User: I have two sequences, a target and a nanobody meant to bind it. The target is a DUF4440 domain-containing protein from Demequina: MDELTLQALEESMWRPETRFDRAYMEAILAPGFLEIGQSGRVWSREDSVGLAPVAIDVHLPLGRLEVVELAPDVAQVRYTSTPEHGSRGAALRSSIWVRTDRWRLQFHQATPTAT
The starting nanobody is this one: EVQLVESGGGLVQPGGSLRLSCAASDYISSIYNMGWYRQAPGKGREFVAAITRNGVTNYADSVKGRFTISRDNSKNTVYLQMNSLRAEDTAVYYCAAYEVYSAAPPYWGQGTQVTVSS

Predicted structure:
Amino acid sequence: MDELTLQALEESMWRPETRFDRAYMEAILAPGFLEIGQSGRVWSREDSVGLAPVAIDVHLPLGRLEVVELAPDVAQVRYTSTPEHGSRGAALRSSIWVRTDRWRLQFHQATPTAT
Amino acid sequence: EVQLVESGGGLVQPGGSLRLSCAASDYISSIYNMGWYRQAPGKGREFVAAITRNGVTNYADSVKGRFTISRDNSKNTVYLQMNSLRAEDTAVYYCAAYEVYSAAPPYWGQGTQVTVSS
Repeated sequence: MDELTLQALEESMWRPETRFDRAYMEAILAPGFLEIGQSGRVWSREDSVGLAPVAIDVHLPLGRLEVVELAPDVAQVRYTSTPEHGSRGAALRSSIWVRTDRWRLQFHQATPTAT
Repeated sequence: EVQLVESGGGLVQPGGSLRLSCAASDYISSIYNMGWYRQAPGKGREFVAAITRNGVTNYADSVKGRFTISRDNSKNTVYLQMNSLRAEDTAVYYCAAYEVYSAAPPYWGQGTQVTVSS
């Protein structure tokens, strides 16, 4: 189980240098990737390989990150994302990573914290 | 139903100013980050500026120092103050709402035309 690798991969989803690099995102997202966003909306893979940089407000490195092996080549990553500024936007998060020739993100879900 | 409505576009001379507004439906400003994009004739849609729920901003290099994005969450409205306008700023400007992790295509407005011409 590659805890340091999975932590770096999860953090790359929050770094502008990788998050807004279309080639990087095309490589890291599994073909069936799907996300349930903090708003409750479901976002497809095509939704997630968007074109333009935007502002990101999250504390990095991520805090206490749990990596749990669910099966050979299947891992769950769990953590809380906390904004760098202000008090709004913290969320509990879960990602499912699957390894074929490399680790790819299969699923992500955010649950907003209480106000 | 989420809706974004832009206003404030128009014809202006080079060096002039315009202020665009984007009125959003109820909860969108409390949940989503907001941004402005533009599309010139024959070009793809390009990023202009974004602002998070907590006020963190980001700008395209071509507009830094001239454009300012701001938001008033109590009115569910985002503004783009455009100063020192140039001919190359001529485009349809679109308001958008986005989530950071997803970075998915946000809800889009219908757009407002900005024309900078002598």
Where do they meet?

Advisor: Mostly through the nanobody's CDR3, with help from CDR1 and CDR2. Y101 sits among the target's M13, W14, E35 and H108, and S102 and A104 lie against the target's W43. CDR2 covers the target loop from A52 to D57, while R53 and N54 reach toward its Q38, H85 and R88. Every structure and every verdict here comes from computation; no experiment backs any of it. Residues are numbered straight along each chain, not by an antibody scheme.

User: Round one takes A50N, R53S and Y98F in the binder, plus Y107H. What happens?

Advisor: The set is predicted to strongly destabilize the complex, so the template stays. In CDR2, R53 bonds to the target's Q38 and R88, while S53 hardly reaches R88. In CDR3, F98 still packs on V54 but loses Y98's bond to the backbone of A55. N50 gains a bond to that backbone, and H107 keeps Y107's contacts with R41. The combined loss of polar contacts may be the reason, though the swaps can't be separated.

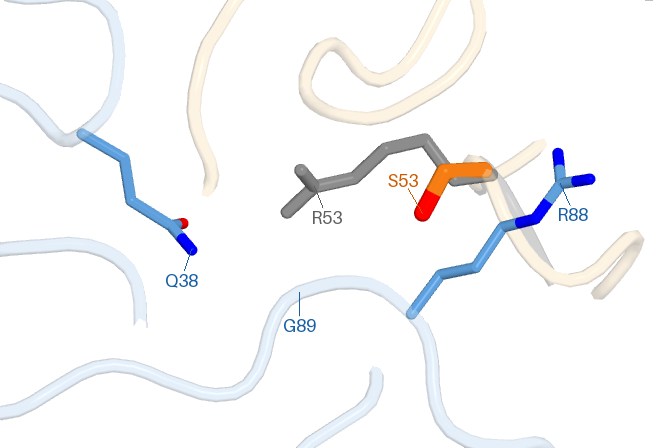
R53S near the target's Q38, R88 and G89, with the old side chain gray, the new one orange and target residues blue. Throughout, dashed lines are the polar contacts of just the one model drawn; a bond that most other predictions lack is treated as absent in the text.

User: Next, two CDR3 swaps: E99Q+P105K. What do they do?

Advisor: Together they are predicted to destabilize the complex strongly, and the template is kept. E99 bonds to the target's Q38, S39 and W43, and P105 rests on D47. The model can't place the variant reliably, so its new contacts are unknown. The old ones don't explain the result: glutamine is still polar, and a positive lysine near acidic D47 might seem to fit.

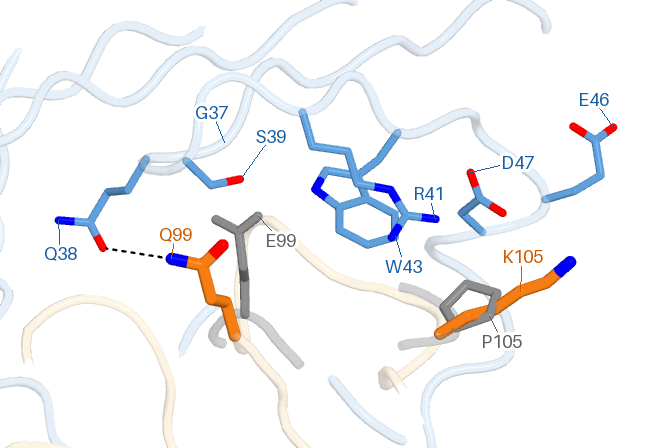
E99Q and P105K beside target residues including G37, Q38, S39, W43 and D47.

User: Then R53N and N54L in CDR2, with Y98F and S102W in CDR3?

Advisor: Strong destabilization is predicted, and the template doesn't change. S102 is a small residue that bonds to the target's R19 and E35 and touches W43. N54 bonds to the backbone of H85 and R88, something leucine's side chain cannot do. No trustworthy placement emerges for the variant. Tryptophan's bulk in serine's place is one plausible cause, but four swaps share the result.

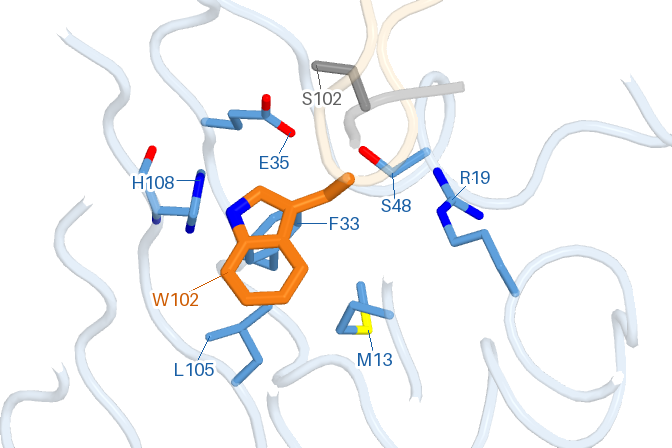
S102W laid onto the earlier design's pose, near the target's M13, R19, E35 and H108.

User: How about Y101K+Y107D, both in CDR3?

Advisor: The pair is predicted to be strongly destabilizing and is dropped. Y101 packs on the target's M13, W14, E35, L105 and H108, and also bonds to E10 and H108. Y107 packs on and bonds to R41. What replaces these contacts can't be read from the model. Lysine has no aromatic ring to offer M13 and W14, which may matter here.

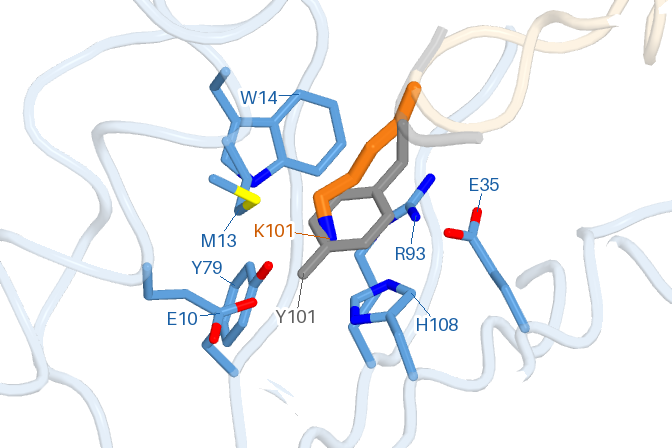
Y101K among target residues including E10, M13, W14, E35 and H108.

User: And R53Y in CDR2 with Y101Q in CDR3?

Advisor: This one is also predicted to destabilize the complex strongly, so the template carries on. R53's bonds to the target's Q38 and R88 are put at risk, along with Y101's packing around W14. The variant's own position is too uncertain to interpret. Glutamine is polar but not aromatic, so it probably fills Y101's place poorly; R53Y may contribute too.

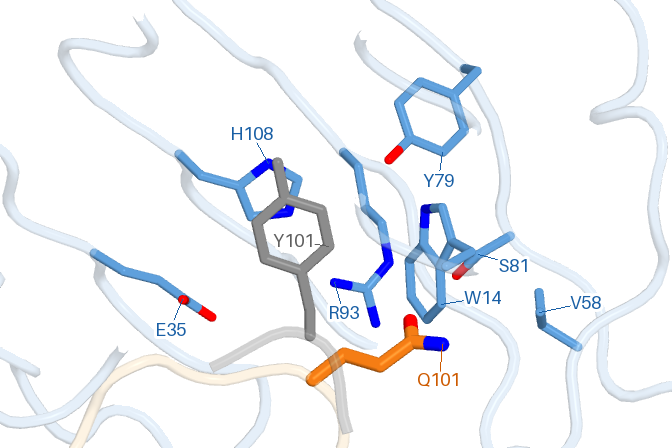
Y101Q laid onto the earlier design's pose, near the target's W14, E35, R93 and H108.

User: What if I31D in CDR1 joins P105K in CDR3?

Advisor: The complex is predicted to be strongly destabilized, and the swaps go no further. I31 only packs on the target's S39, and P105 on its D47. With no dependable model of the variant, these modest contacts don't account for so large an effect.

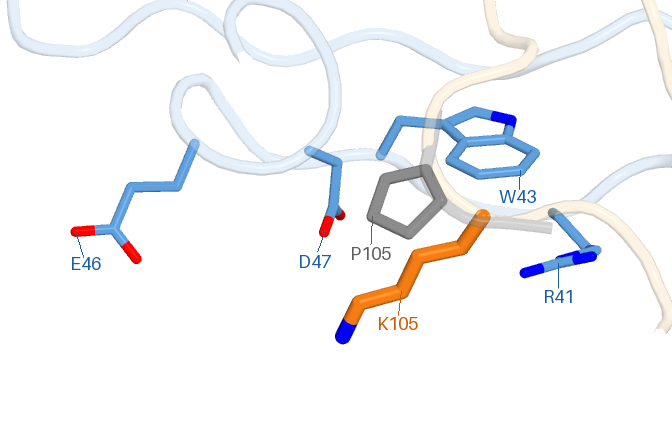
P105K near the target's R41, W43, E46 and D47.

User: Now V100H+Y101S, neighbours in CDR3?

Advisor: Strong destabilization again, by prediction, with the template unchanged. V100 packs on the target's W14 and I56, next to Y101's larger set of contacts. The variant can't be placed with confidence. Serine is much smaller than tyrosine and has no ring, so it likely leaves space beside M13 and W14, but V100H changes at the same time.

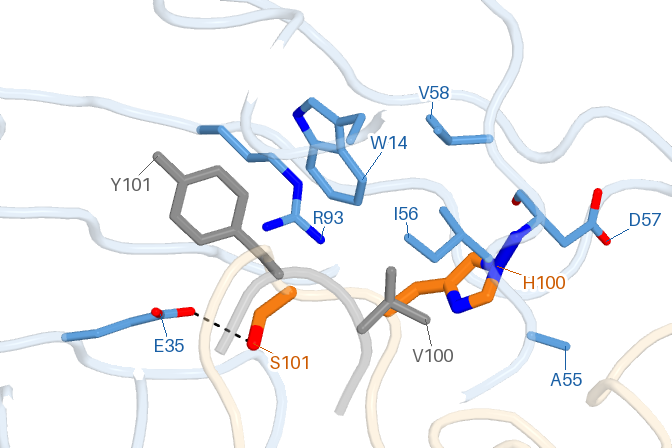
V100H and Y101S near the target's W14, E35, I56 and D57.

User: Y32W in CDR1, T52D in CDR2, and Y98L plus S102R in CDR3?

Advisor: The group is predicted to strongly destabilize the complex and is set aside. Y32 bonds to the target's S39, T52 packs on A55 and D57, Y98 holds the A55 backbone, and S102 bonds to R19 and E35. The new contacts can't be resolved. T52D would put a negative charge near the target's negative D57, a possible cost among several.

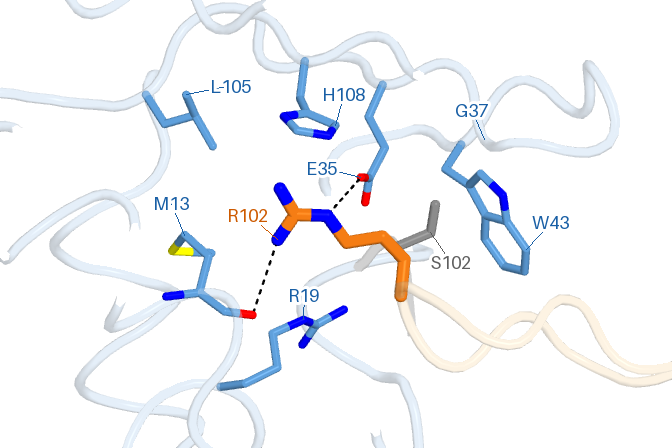
S102R near target residues including R19, E35, W43 and H108.

User: Next comes N54G in CDR2 with A104R in CDR3. The outcome?

Advisor: The pair is predicted to stabilize the complex, and it becomes the new template. G54 gives up N54's bonds to the backbone of H85 and R88. A104 touches only W43, whereas R104 packs on the target's W43, D47 and L51 and bonds to the backbone of D47. Some contacts fade elsewhere, including Y98's bond to A55. Arginine's positive charge probably suits acidic D47, though N54G shares the credit.

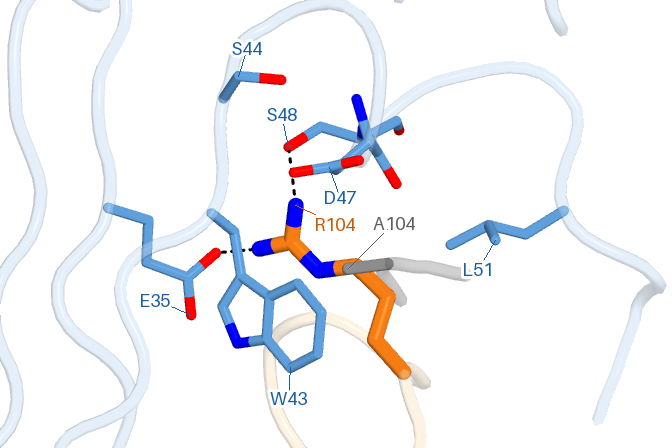
A104R beside the target's W43, D47 and L51.

User: From this template, S30G in CDR1 with Y98L, P105L and Y107F in CDR3?

Advisor: They are predicted to destabilize the complex strongly, so the template holds. S30 now bonds to the target's R88, Y98 packs on V54, and Y107 packs on S39; P105 has little contact with R41 or W43. The model finds no reliable arrangement for the variant. Glycine has no side chain to keep the R88 bond, which may be part of the loss.

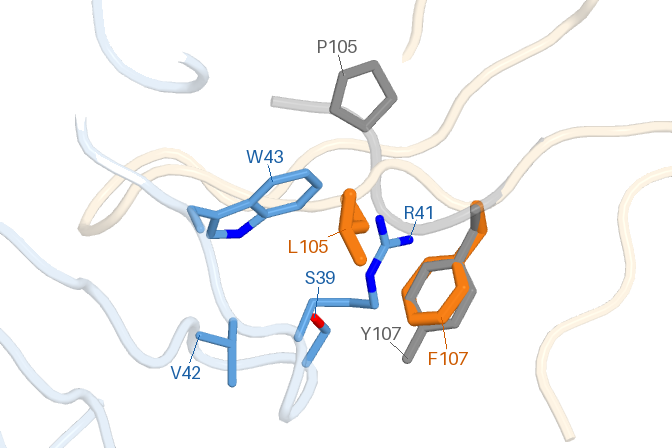
P105L and Y107F laid onto the earlier design's pose, near the target's S39, R41, V42 and W43.

User: And S30W in CDR1 with N58W in CDR2?

Advisor: A large destabilization is predicted, and neither swap is kept. S30 meets the target's R88, while N58 packs on V54 and bonds to the backbone of A55. Where the tryptophans would settle is unclear. Both are far bulkier than the residues they replace, so crowding is a reasonable guess.

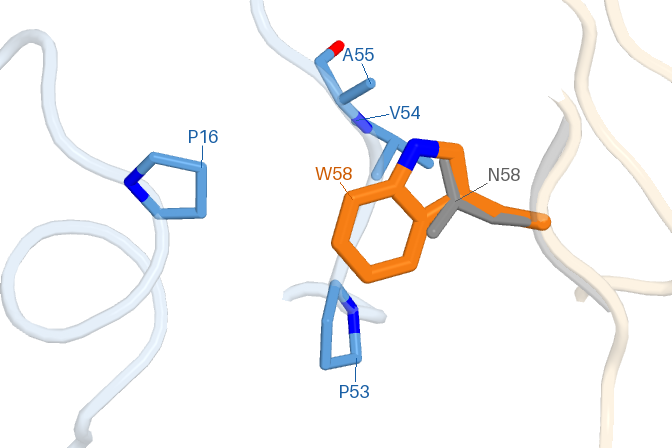
N58W laid onto the earlier design's pose, near the target's P16, P53, V54 and A55.

User: What about S102N+R104E in CDR3?

Advisor: That pair is predicted to be strongly destabilizing, so the template keeps S102 and R104. S102 bonds to the target's R19 through its backbone and packs on W43; R104 lies along W43, D47 and L51. The variant has no pose worth reading. R104E reverses the charge beside negative D47, so repulsion is a likely factor, with S102N an unseparated second one.

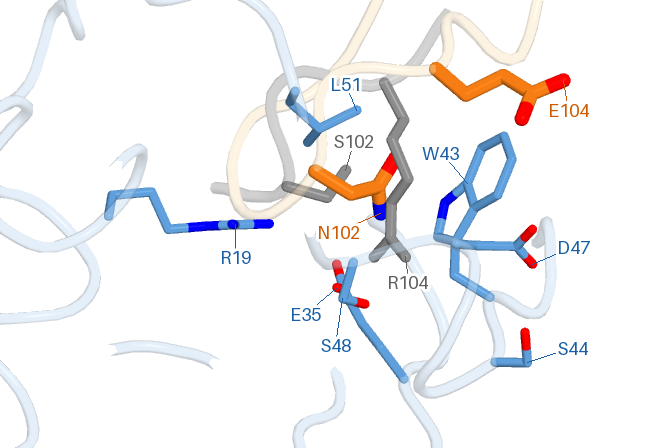
S102N and R104E laid onto the earlier design's pose, near the target's R19, E35, W43 and D47.

User: V100D+P106D, two acids in CDR3?

Advisor: Together they are predicted to stabilize the complex and are carried forward. V100 packs on the target's W14; D100 keeps that contact, adds I56 and D57, and bonds to the backbone of D57. P106 packs on S39, R41 and W43, while D106 gives up the last two and bonds to S39. Y98 also regains its A55 bond, though E99 loses one to S39. The likely gain is polar side chains that can bond where valine's and proline's cannot.

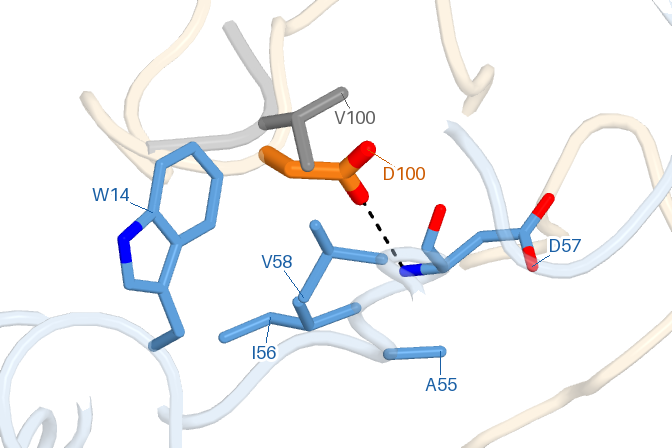
V100D near the target's W14, I56 and D57.

User: Then I31R in CDR1, R53I and N58S in CDR2, and Y101F in CDR3?

Advisor: The set is predicted to stabilize the complex, giving a new template. I31 packs on the target's R88 and G89; R31 instead bonds to Q38 and the backbone of A90 and packs on P112. I53 loses R53's bond to R88. S58 keeps the bond to P53's backbone but not the one to A55's, and F101 keeps Y101's packing without its H108 bond. Salt bridges from D26 to R88 and from R104 to D47 disappear. Arginine's long polar side chain may outweigh these losses, but no swap is tested alone.

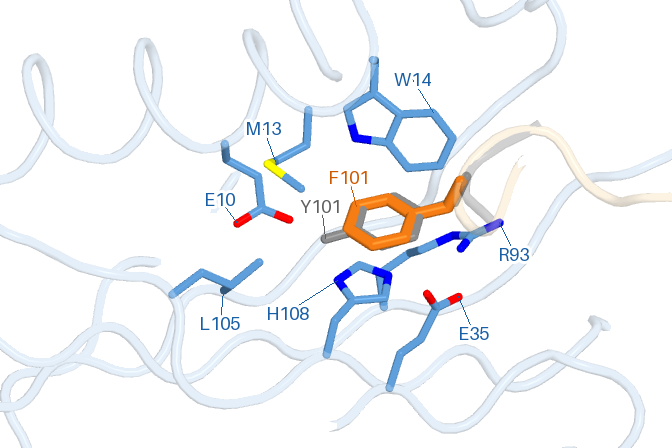
Y101F among target residues including M13, W14, E35 and H108.

User: Y32F in CDR1 with D100Q in CDR3?

Advisor: The pair is predicted to destabilize the complex, less drastically than many earlier sets, and the template remains. F32 packs on the target's S39 instead of Q38. Q100 still packs on I56 and D57 and bonds to D57's backbone, but loses D100's contact with W14. So much survives that the contacts explain the drop only in part.

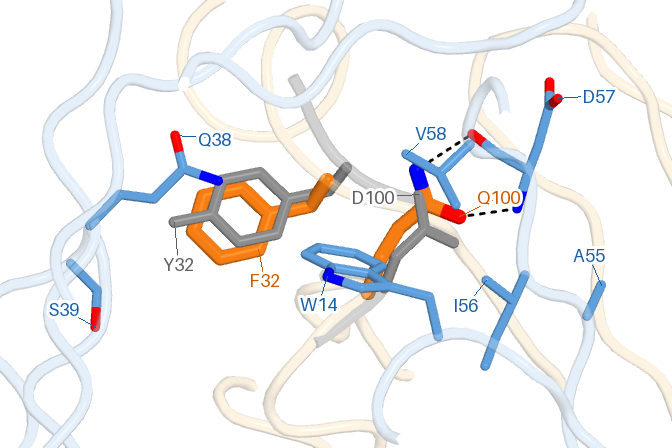
Y32F and D100Q near target residues including W14, Q38, S39, I56 and D57.

User: And S58F in CDR2 with F101Y in CDR3?

Advisor: Destabilization is predicted here too, and the swaps are not adopted. Y101 recovers the bond to the target's H108 and keeps its packing. F58 still packs on V54 and A55 but loses S58's bond to P53's backbone, and nearby contacts from F47, A50 and V56 thin out. Phenylalanine's bulk and lack of a polar group may be the cost, though F101Y can't be ruled out.

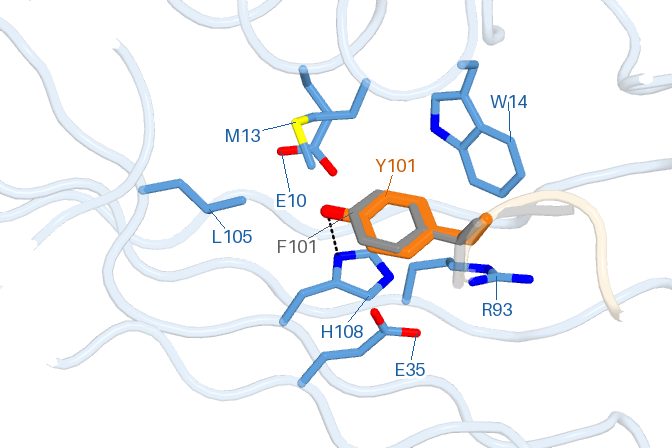
F101Y among target residues including E10, M13, W14, E35 and H108.

User: So which design comes out best, and what does this target want?

Advisor: The best is the template from the I31R+R53I+N58S+Y101F round, predicted to be far more stable in complex than the start: EVQLVESGGGLVQPGGSLRLSCAASDYISSRYNMGWYRQAPGKGREFVAAITIGGVTSYADSVKGRFTISRDNSKNTVYLQMNSLRAEDTAVYYCAAYEDFSARPDYWGQGTQVTVSS

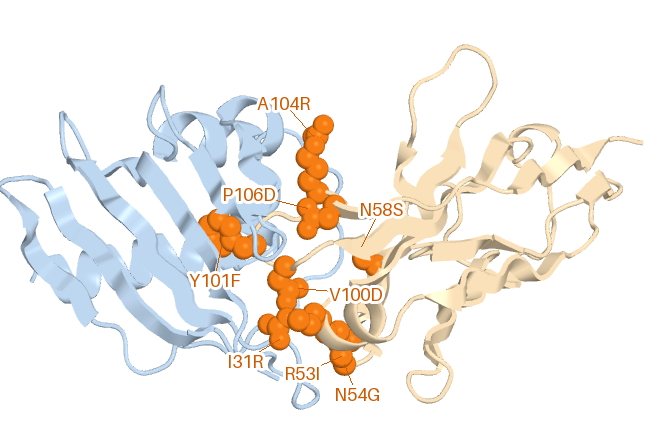
The whole final complex, target pale blue and binder pale orange, with side chains that differ from the start as orange spheres.

The predictions favor a CDR3-led interface. Position 101 wants an aromatic ring against the target's M13, W14 and H108: every set with lysine, glutamine or serine there fares badly, while phenylalanine and tyrosine both keep the packing. Position 102 seems to want a small serine near R19, E35 and W43, since sets bringing asparagine, arginine or tryptophan all fail. Position 104 favors arginine beside D47, and glutamate looks like a poor choice.

At 100, aspartate reaches W14 and the backbone of D57; at 106, aspartate bonds to S39. Tyrosine at 98 holds the A55 backbone, and no set replacing it is kept. Proline at 105 is also best left alone, though the contacts don't say why.

In CDR1, arginine at 31 suits the polar patch around Q38 and A90. In CDR2, position 58 favors a small polar residue such as serine over tryptophan or phenylalanine, while 53 and 54 can apparently lose their polar bonds when other contacts compensate.

Avoid bulk at 58 and 102, a lost ring at 101, and negative charge next to D47. Most of these swaps are tested in company, so each lesson is a lead to test one swap at a time.